# A nanobody against a Paenibacillus CBS domain protein

The target was a CBS domain-containing protein from Paenibacillus, possibly just one domain of it. The site lay on helices and adjoining loops, where a hydrophobic patch was bordered by charged side chains.

Target sequence: MQIIEVMTRQVQTCQTSDPVEKAAKIMEQGNVGAVPIVDQAGRLTGIMTDRDIVLRGVAKNKDLRMTTCEELMTGEVKCCEPHTEIHEAANMLAQHQIRRLPVVDNQGRLVGICAIGDLAVRDIYINESGEALNQISKGSGTIQ

Starting nanobody (VHH): EVQLVESGGGLVQAGGSLRLSCVASGITDSNSLMAWYRQPPGNERDWVATIWGGRTFYADSVKGRFTVSRDNAKNTLYLQMNSLEPEDTATYYCWDAANAIWGQGTLVTVSS

The two are predicted to dock like this:
Amino acid sequence: MQIIEVMTRQVQTCQTSDPVEKAAKIMEQGNVGAVPIVDQAGRLTGIMTDRDIVLRGVAKNKDLRMTTCEELMTGEVKCCEPHTEIHEAANMLAQHQIRRLPVVDNQGRLVGICAIGDLAVRDIYINESGEALNQISKGSGTIQ
Amino acid sequence: EVQLVESGGGLVQAGGSLRLSCVASGITDSNSLMAWYRQPPGNERDWVATIWGGRTFYADSVKGRFTVSRDNAKNTLYLQMNSLEPEDTATYYCWDAANAIWGQGTLVTVSS
Repeated sequence: MQIIEVMTRQVQTCQTSDPVEKAAKIMEQGNVGAVPIVDQAGRLTGIMTDRDIVLRGVAKNKDLRMTTCEELMTGEVKCCEPHTEIHEAANMLAQHQIRRLPVVDNQGRLVGICAIGDLAVRDIYINESGEALNQISKGSGTIQ
Repeated sequence: EVQLVESGGGLVQAGGSLRLSCVASGITDSNSLMAWYRQPPGNERDWVATIWGGRTFYADSVKGRFTVSRDNAKNTLYLQMNSLEPEDTATYYCWDAANAIWGQGTLVTVSS
């Protein structure tokens, strides 16, 4: 099963020049812990996490309305391709301790995102024995 | 109109505990980012702790001693402060990111 079959295709994003406040509102409204940052061509350039906003913004007394996403974002982004197998994607999420994995095409354009909860729910349906996977889903909900 | 009112400050011996409260009047989203800061006498305001959508974050200097929590039914943010040290002496402020507002502050004095 490939990531394209389970990924979320309609992804809210910010551009590098957008205020961090926009990313924070997307996180709150969408109940998510990460927002992809793209350029004007839709190419993935970074990711903004709730941890980035808190530790680099709030903790440093930054004005989130005046600070840009480029200033606070994580520029080294772990991502995958649409044909990536779901177990490989799950291993990437676990290995890098991330909850959301951007999916990019061969030109680096963002085409989707896969959350750890998307994989956990899918395994439950396929396996029908998801006690450990239920714990992963609960962990994702707690974090956002 | 959103207002933040802190309470629970006071004088406490080193090693003691205090619990600060911040009551938000007005509309407060349970997922909103709220934080505690402190300003030691004669110093800049320092970040202490943040709660955001069930996630909590702490400055290294308070990690393991302080706990931030929220009671959404009461629109109240808490800071449980244990194992207090004289260096924790400060005015503590509550902050709400969505409205960009501060409380008036509550003074905590930790005596040796």

Residues are numbered sequentially along each chain, without an antibody numbering scheme. All structures and binding outcomes here were computed, and none was measured.

The target's patch included Met27, Ile53, Val54, Leu55 and Val58, with Glu28, Asp50, Arg51 and Arg65 around it. The nanobody initially covered it with framework residues and its three binding loops, CDR1 to CDR3. Each mutant was compared with the parent, the best design up to that point.

## CDR1 and the target's Val58

The first mutant changed leucine 33 to isoleucine and alanine 98 to arginine. Leu33 had rested on the target's Val58, while Ala98, in CDR3, had no lasting contact. The pair improved predicted affinity, and this mutant became the parent. Ile33 only grazed the target's Glu28, Ile53, Val58 and Leu64, and Arg98 found no stable partner, so the contacts did not explain the gain.

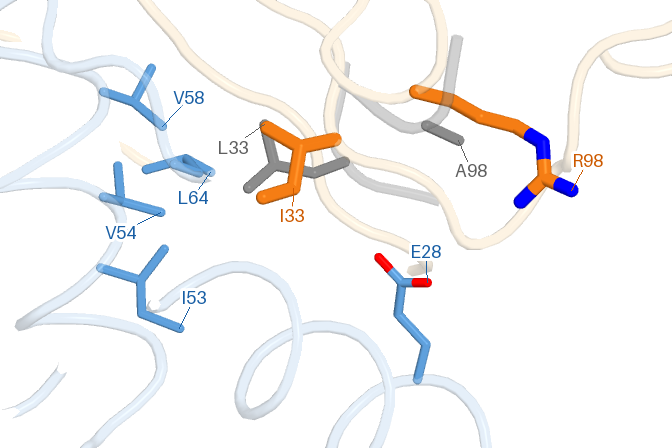
Leucine 33 to isoleucine and alanine 98 to arginine, with old side chains gray, new ones orange, and target residues including Val58 and Leu64 blue. The close-ups each come from a single predicted structure, whose polar contacts are dashed; some don't hold up in repeat predictions, and the text doesn't count them.

Next came serine 32 to asparagine and isoleucine 33 to threonine. Ser32 had brushed the target's Glu28, and Ile33 the edge of the patch. Introducing these mutations sharply lowered predicted affinity, and no reliable binding pose emerged. Threonine resembles isoleucine in its branching but carries a hydroxyl, which may have suited the hydrophobic surroundings poorly.

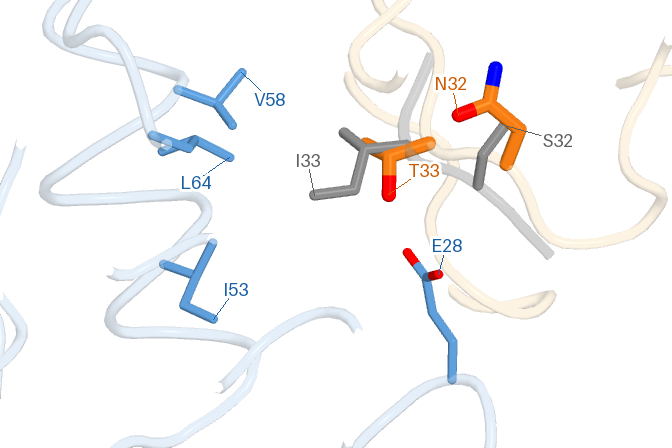
Isoleucine 33 to threonine and serine 32 to asparagine, overlaid on the parent's pose near the target's Glu28, Ile53, Val58 and Leu64.

## The loops facing the target's Asp50, Glu28 and Arg65

Another mutant combined arginine 55 to tyrosine with alanine 100 to tryptophan. Arg55, in CDR2, had formed a salt bridge with the target's Asp50, and Ala100 had just reached the target's Arg65. With both made, binding was predicted to be far poorer. The complex could not be modelled with confidence. Losing the charge pair was a plausible cause, as was the added bulk at position 100.

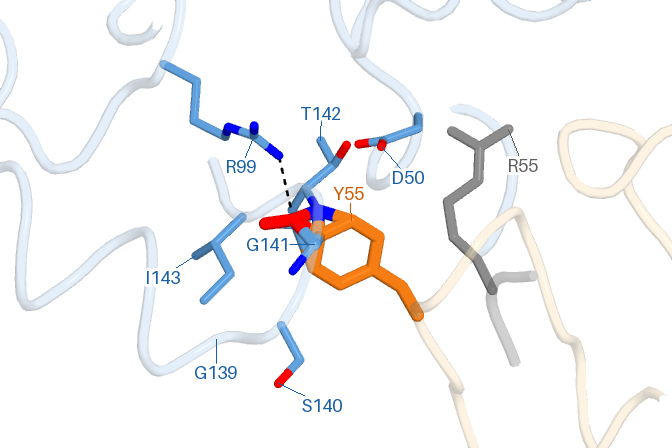
Arginine 55 to tyrosine, with the target's Asp50, Arg99 and Gly139 to Ile143.

Tryptophan 52 to phenylalanine was paired with alanine 100 to asparagine. Trp52 had lain against the target's Ala24, Met27, Glu28, Asp50, Ile53 and Val54, hydrogen bonding to Glu28, while Ala100 had skimmed Arg65. Relative to the parent, predicted affinity was raised, and both mutations were carried forward. Phe52 gave up Glu28 but kept the other contacts, and Asn100 settled against the target's Arg65. The hydrogen bond was apparently dispensable, although either mutation could have supplied the gain.

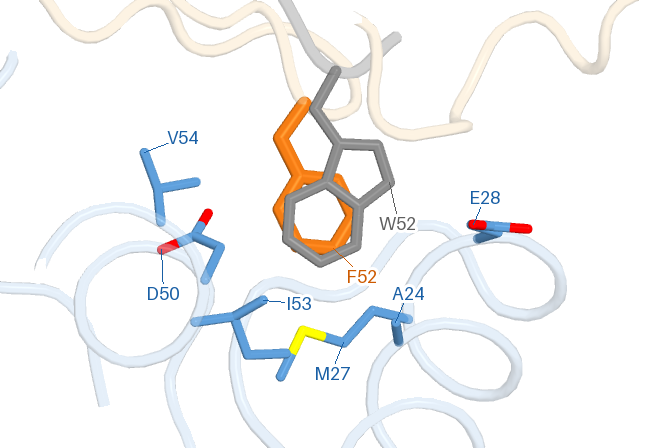
Tryptophan 52 to phenylalanine among the target's Ala24, Met27, Glu28, Asp50, Ile53 and Val54.

In CDR1, aspartate 29 to phenylalanine accompanied serine 32 to asparagine. Asp29 had sat near the target's like-charged Glu28, which Ser32 touched lightly. Adding these was expected to make little difference to binding, so the parent stayed. Phe29 held no contact, and Asn32 leaned on the target's Glu28. Since Asn32 was tolerated here, Thr33 became the likelier cause of the earlier loss.

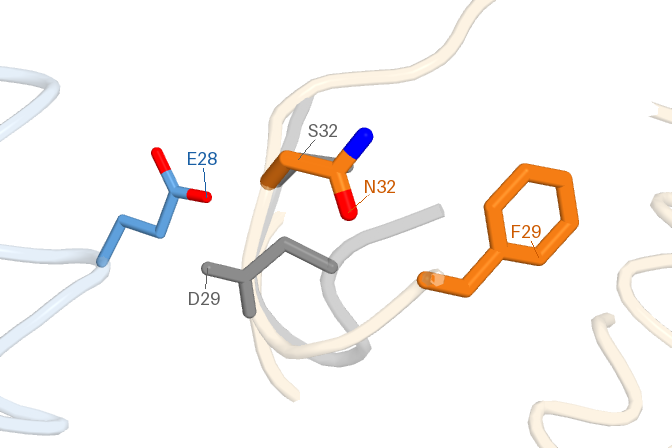
Serine 32 to asparagine and aspartate 29 to phenylalanine beside the target's Glu28.

Serine 32 to histidine was then tested with phenylalanine 52 to lysine. Ser32 had been marginal, whereas Phe52 had covered the target's Met27, Ile53, Val54 and their neighbours. The pair greatly weakened predicted affinity and left no dependable pose. Burying lysine's charge against a largely hydrophobic surface was probably costly, even with the target's Asp50 nearby.

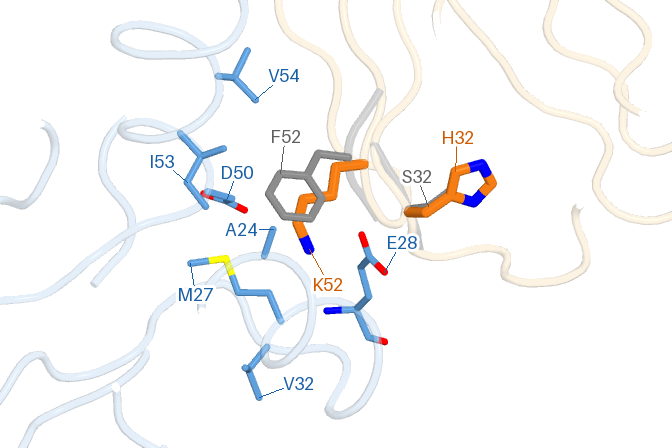
Phenylalanine 52 to lysine and serine 32 to histidine, overlaid on the parent's pose by the target's Met27, Glu28, Asp50 and Val54.

The next mutations were phenylalanine 52 to valine, at the same patch, and asparagine 100 to serine, where Asn100 had met the target's Arg65. Introducing them lowered predicted affinity steeply. Ser100 still met Arg65, but Val52 reached only the target's Asp50. Elsewhere, the binder's Ile33, Tyr37 and Arg45 gained contacts, while its Trp47 and Phe57 lost some. Valine was probably too small to replace the ring, hydrophobic though it was.

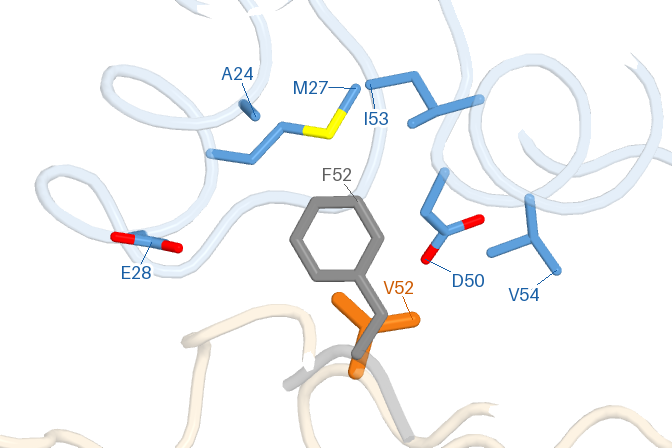
Phenylalanine 52 to valine, with the target's Ala24, Met27, Asp50, Ile53 and Val54.

Arginine 55 to tryptophan came with asparagine 100 to isoleucine. The old residues had contacted the target's Asp50 and Arg65, respectively. With these changes, modelled binding was much poorer and the pose uncertain. Both mutants lacking the binder's Arg55 had now fared badly, suggesting that its salt bridge mattered, but both had also made position 100 larger and more hydrophobic.

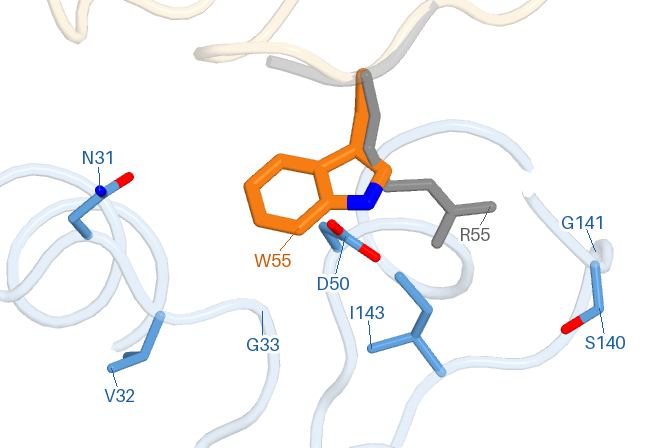
Arginine 55 to tryptophan, overlaid on the parent's pose near the target's Asn31, Val32, Gly33 and Asp50.

## The helix carrying the target's Arg51 and Val54

One mutant changed phenylalanine 52 to leucine and phenylalanine 57 to tyrosine. Phe52 had covered the patch, and Phe57 had lain across the target's Asp50, Arg51 and Val54. Against the parent, predicted affinity was substantially lowered. Tyr57 kept Arg51 and Val54 and hydrogen bonded to Asp50, but Leu52 retained only the target's Met27 and Asp50. A salt bridge that the parent's Arg98 had formed with the target's Glu28 also disappeared. Reduced coverage at position 52 seemed the likelier problem.

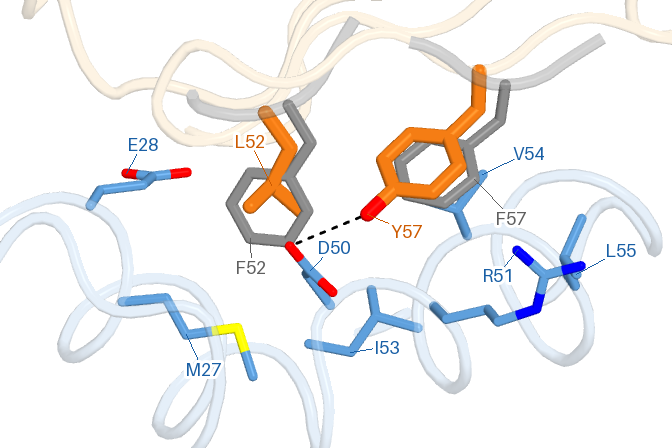
Phenylalanine 52 to leucine and phenylalanine 57 to tyrosine, with the target's Met27, Asp50, Arg51 and Val54.

Alanine 35 to glycine was combined with phenylalanine 57 to lysine. Ala35 had grazed the target's Val58, and Phe57 had spanned Asp50, Arg51 and Val54. Adding the pair was expected to make binding far weaker, and no convincing pose was found. Lysine would have put a positive charge beside the target's Arg51, while glycine may have loosened the binder's fold.

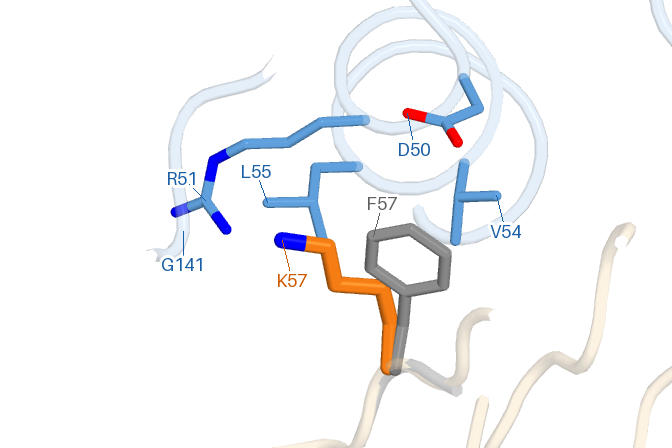
Phenylalanine 57 to lysine, overlaid on the parent's pose near the target's Asp50, Arg51, Val54 and Leu55.

Phenylalanine 52 to asparagine and phenylalanine 57 to valine replaced two rings that had shared the target's Asp50 and Val54. The change severely weakened predicted affinity, with no trustworthy placement of the binder. The smaller side chains presumably left too much of the helix uncovered.

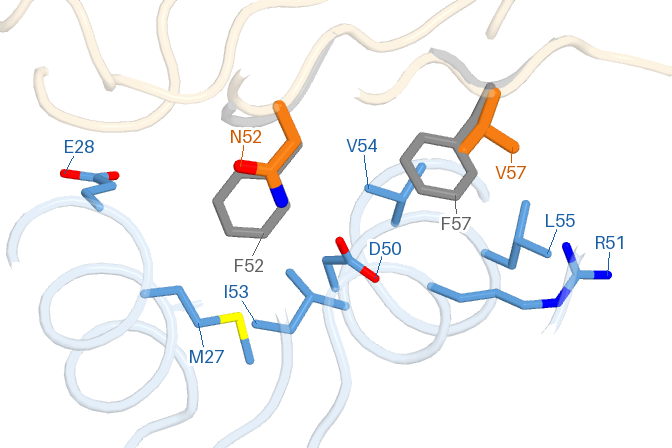
Phenylalanine 52 to asparagine and phenylalanine 57 to valine, overlaid on the parent's pose by the target's Met27, Asp50, Arg51 and Val54.

Next were threonine 50 to methionine and tryptophan 95 to methionine. Thr50 had pressed on the target's Val54, and Trp95 on its Val58. Introducing both methionines cut predicted affinity heavily and left the pose unresolved. A longer chain may have crowded position 50, or a flexible one may have been a poor substitute for the rigid ring at 95.

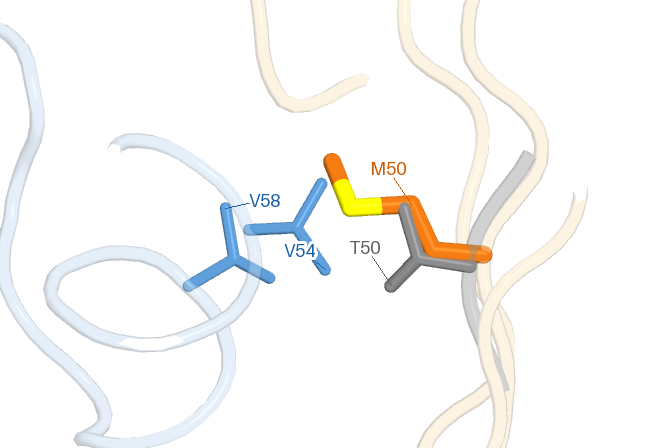
Threonine 50 to methionine, with the target's Val54 and Val58.

Asparagine 31 to lysine was joined by phenylalanine 57 to isoleucine. The binder's Asn31 had touched the target's Glu28 and hydrogen bonded to its backbone, while Phe57 had spanned Asp50, Arg51 and Val54. With both made, binding was predicted to be much poorer. Lys31 still touched Glu28 but lacked the hydrogen bond, Ile57 lost Asp50, and the binder's Asn100 left the target's Arg65. Any of these losses could have contributed.

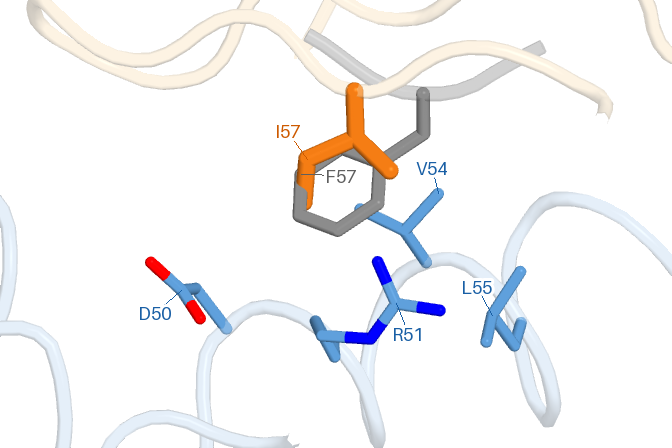
Phenylalanine 57 to isoleucine beside the target's Asp50, Arg51, Val54 and Leu55.

Phenylalanine 57 to leucine was tried with asparagine 100 to glutamine. Phe57 had lain along the helix, and Asn100 against the target's Arg65. Relative to the parent, computed affinity fell a long way, and no firm pose remained. Every non-aromatic residue at position 57 had appeared in a poorly faring mutant, suggesting a need for a flat ring, though each came with another mutation.

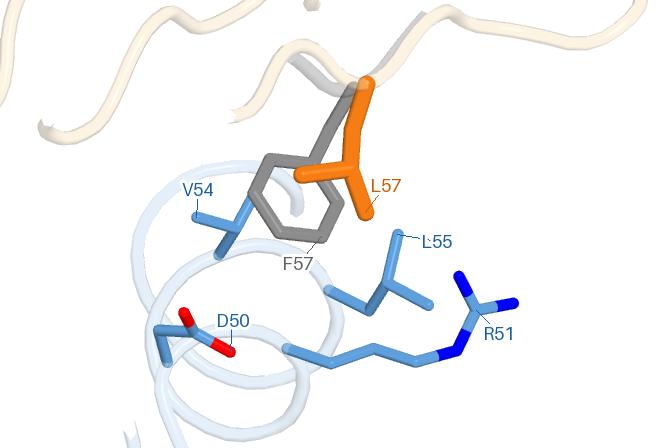
Phenylalanine 57 to leucine, with the target's Asp50, Arg51, Val54 and Leu55.

Glycine 53 to arginine was paired with phenylalanine 57 to tryptophan. Gly53 had made no sustained contact, while Phe57 had met the target's Asp50, Arg51 and Val54. Adding them was expected to make binding tighter, and this mutant became the parent.

Arg53 lay against the target's Met27, Asn31 and Val32, hydrogen bonded to Asn31 and to the backbone of both Asn31 and Val32, and formed a salt bridge with Asp50. Arginine's long chain and several hydrogen bond donors probably suited this loop beside an acid. Trp57 kept the old contacts and added the target's Leu55, which the binder's Trp47 relinquished. The binder's Arg98 gained a backbone hydrogen bond with the target's Arg65, while Phe52 lost the target's Ala24 and Ile53.

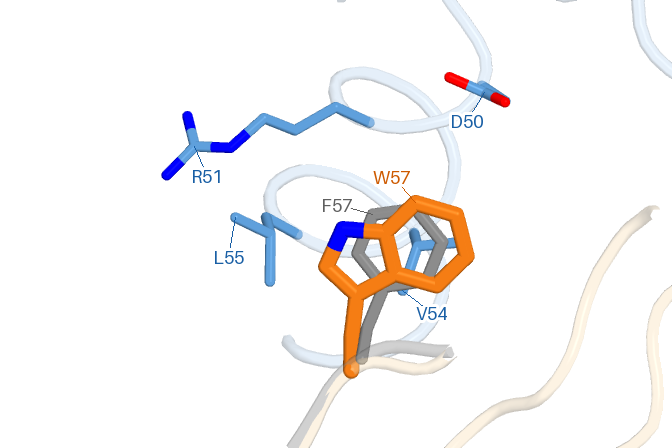
Phenylalanine 57 to tryptophan against the target's Asp50, Arg51, Val54 and Leu55.

## The rim around the target's Glu28 and Asn31

Aspartate 29 to phenylalanine returned, now with serine 32 to glycine. Asp29 had been close to the target's Glu28, and Ser32 had brushed it. The pair left predicted affinity about as it was, and the parent was retained. Phe29 again found no partner, and Gly32 stayed marginal. Among other small shifts, the binder's Ser30 gained a hydrogen bond to Glu28 as its Asn31 lost one, perhaps an even trade.

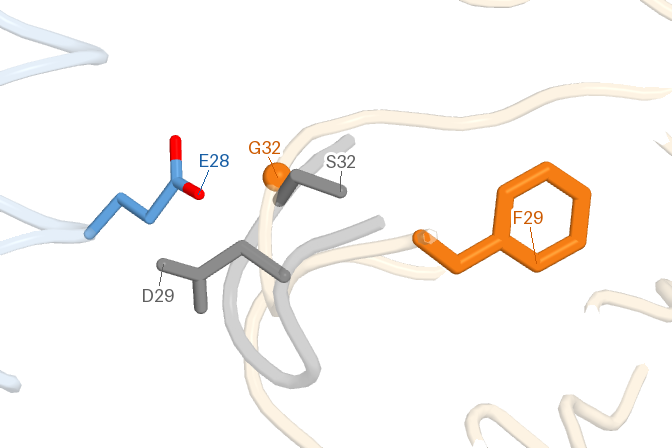
Serine 32 to glycine and aspartate 29 to phenylalanine near the target's Glu28.

Aspartate 29 to arginine came with tryptophan 57 to tyrosine. Asp29 had faced the target's Glu28, and Trp57 had covered Asp50, Arg51, Val54 and Leu55. Introducing these kept predicted affinity roughly level, so neither was adopted. Arg29 touched Glu28 without forming a salt bridge, and Tyr57 kept all but Asp50. The binder's Arg53 and Arg98 each lost a contact. Tyrosine seemed an adequate ring, unless Arg29 masked a cost.

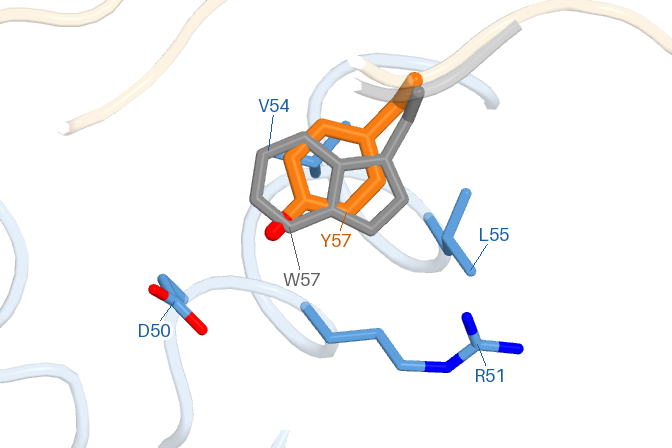
Tryptophan 57 to tyrosine, with the target's Asp50, Arg51, Val54 and Leu55.

Arginine 53 to serine was also combined with tryptophan 57 to tyrosine. Arg53 had linked the target's Asn31 loop to Asp50, and Trp57 had covered the adjacent helix. With both made, binding was predicted to be poorer. Ser53 only skimmed the target's Met27, Glu28 and Asn31, while Tyr57 hydrogen bonded to Asp50 but missed Leu55. Because Tyr57 had been tolerated alongside Arg53, losing the arginine's network was the likelier cause.

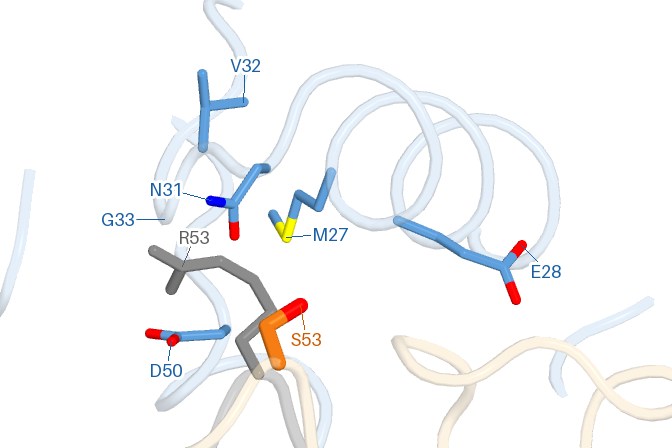
Arginine 53 to serine by the target's Met27, Glu28, Asn31, Val32, Gly33 and Asp50.

## The whole interface

The best design was the parent that acquired Arg53 and Trp57, and it also carried Ile33, Phe52, Arg98 and Asn100. It was predicted to bind far better than the starting nanobody, with a confidently modelled interface.

Final sequence: EVQLVESGGGLVQAGGSLRLSCVASGITDSNSIMAWYRQPPGNERDWVATIFRGRTWYADSVKGRFTVSRDNAKNTLYLQMNSLEPEDTATYYCWDARNNIWGQGTLVTVSS

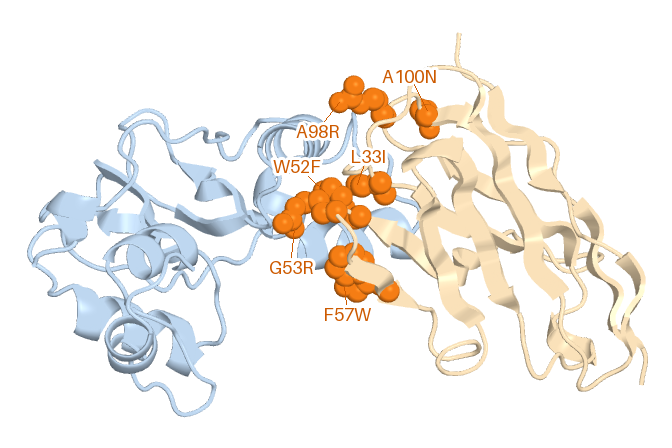
The final complex, with the target pale blue, the binder pale orange and side chains differing from the start shown as orange spheres.

Because mutations came in pairs, the preference at any one position remained an inference. The predictions favored two aromatic rings flanking the target's Val54: phenylalanine at binder position 52, and tryptophan or possibly tyrosine at 57. They also favored arginines at binder positions 53 and 55, both pairing with the target's Asp50, with Arg53 reaching the neighbouring loop's backbone as well.

Around this core, the favored design kept the binder's Thr50 on the target's Val54, and its Trp95 and Tyr37 at Val58. The binder's Asn31 and Arg98 engaged the target's Glu28. Binder positions 29 and 32 tolerated several side chains, and removing the like charge at 29 brought no evident benefit.

The predictions argued against non-aromatic residues at 52 or 57, and against giving up either CDR2 arginine. More tentatively, they disfavored a polar residue at 33, bulky hydrophobic ones at 100, and methionines at 50 and 95 together.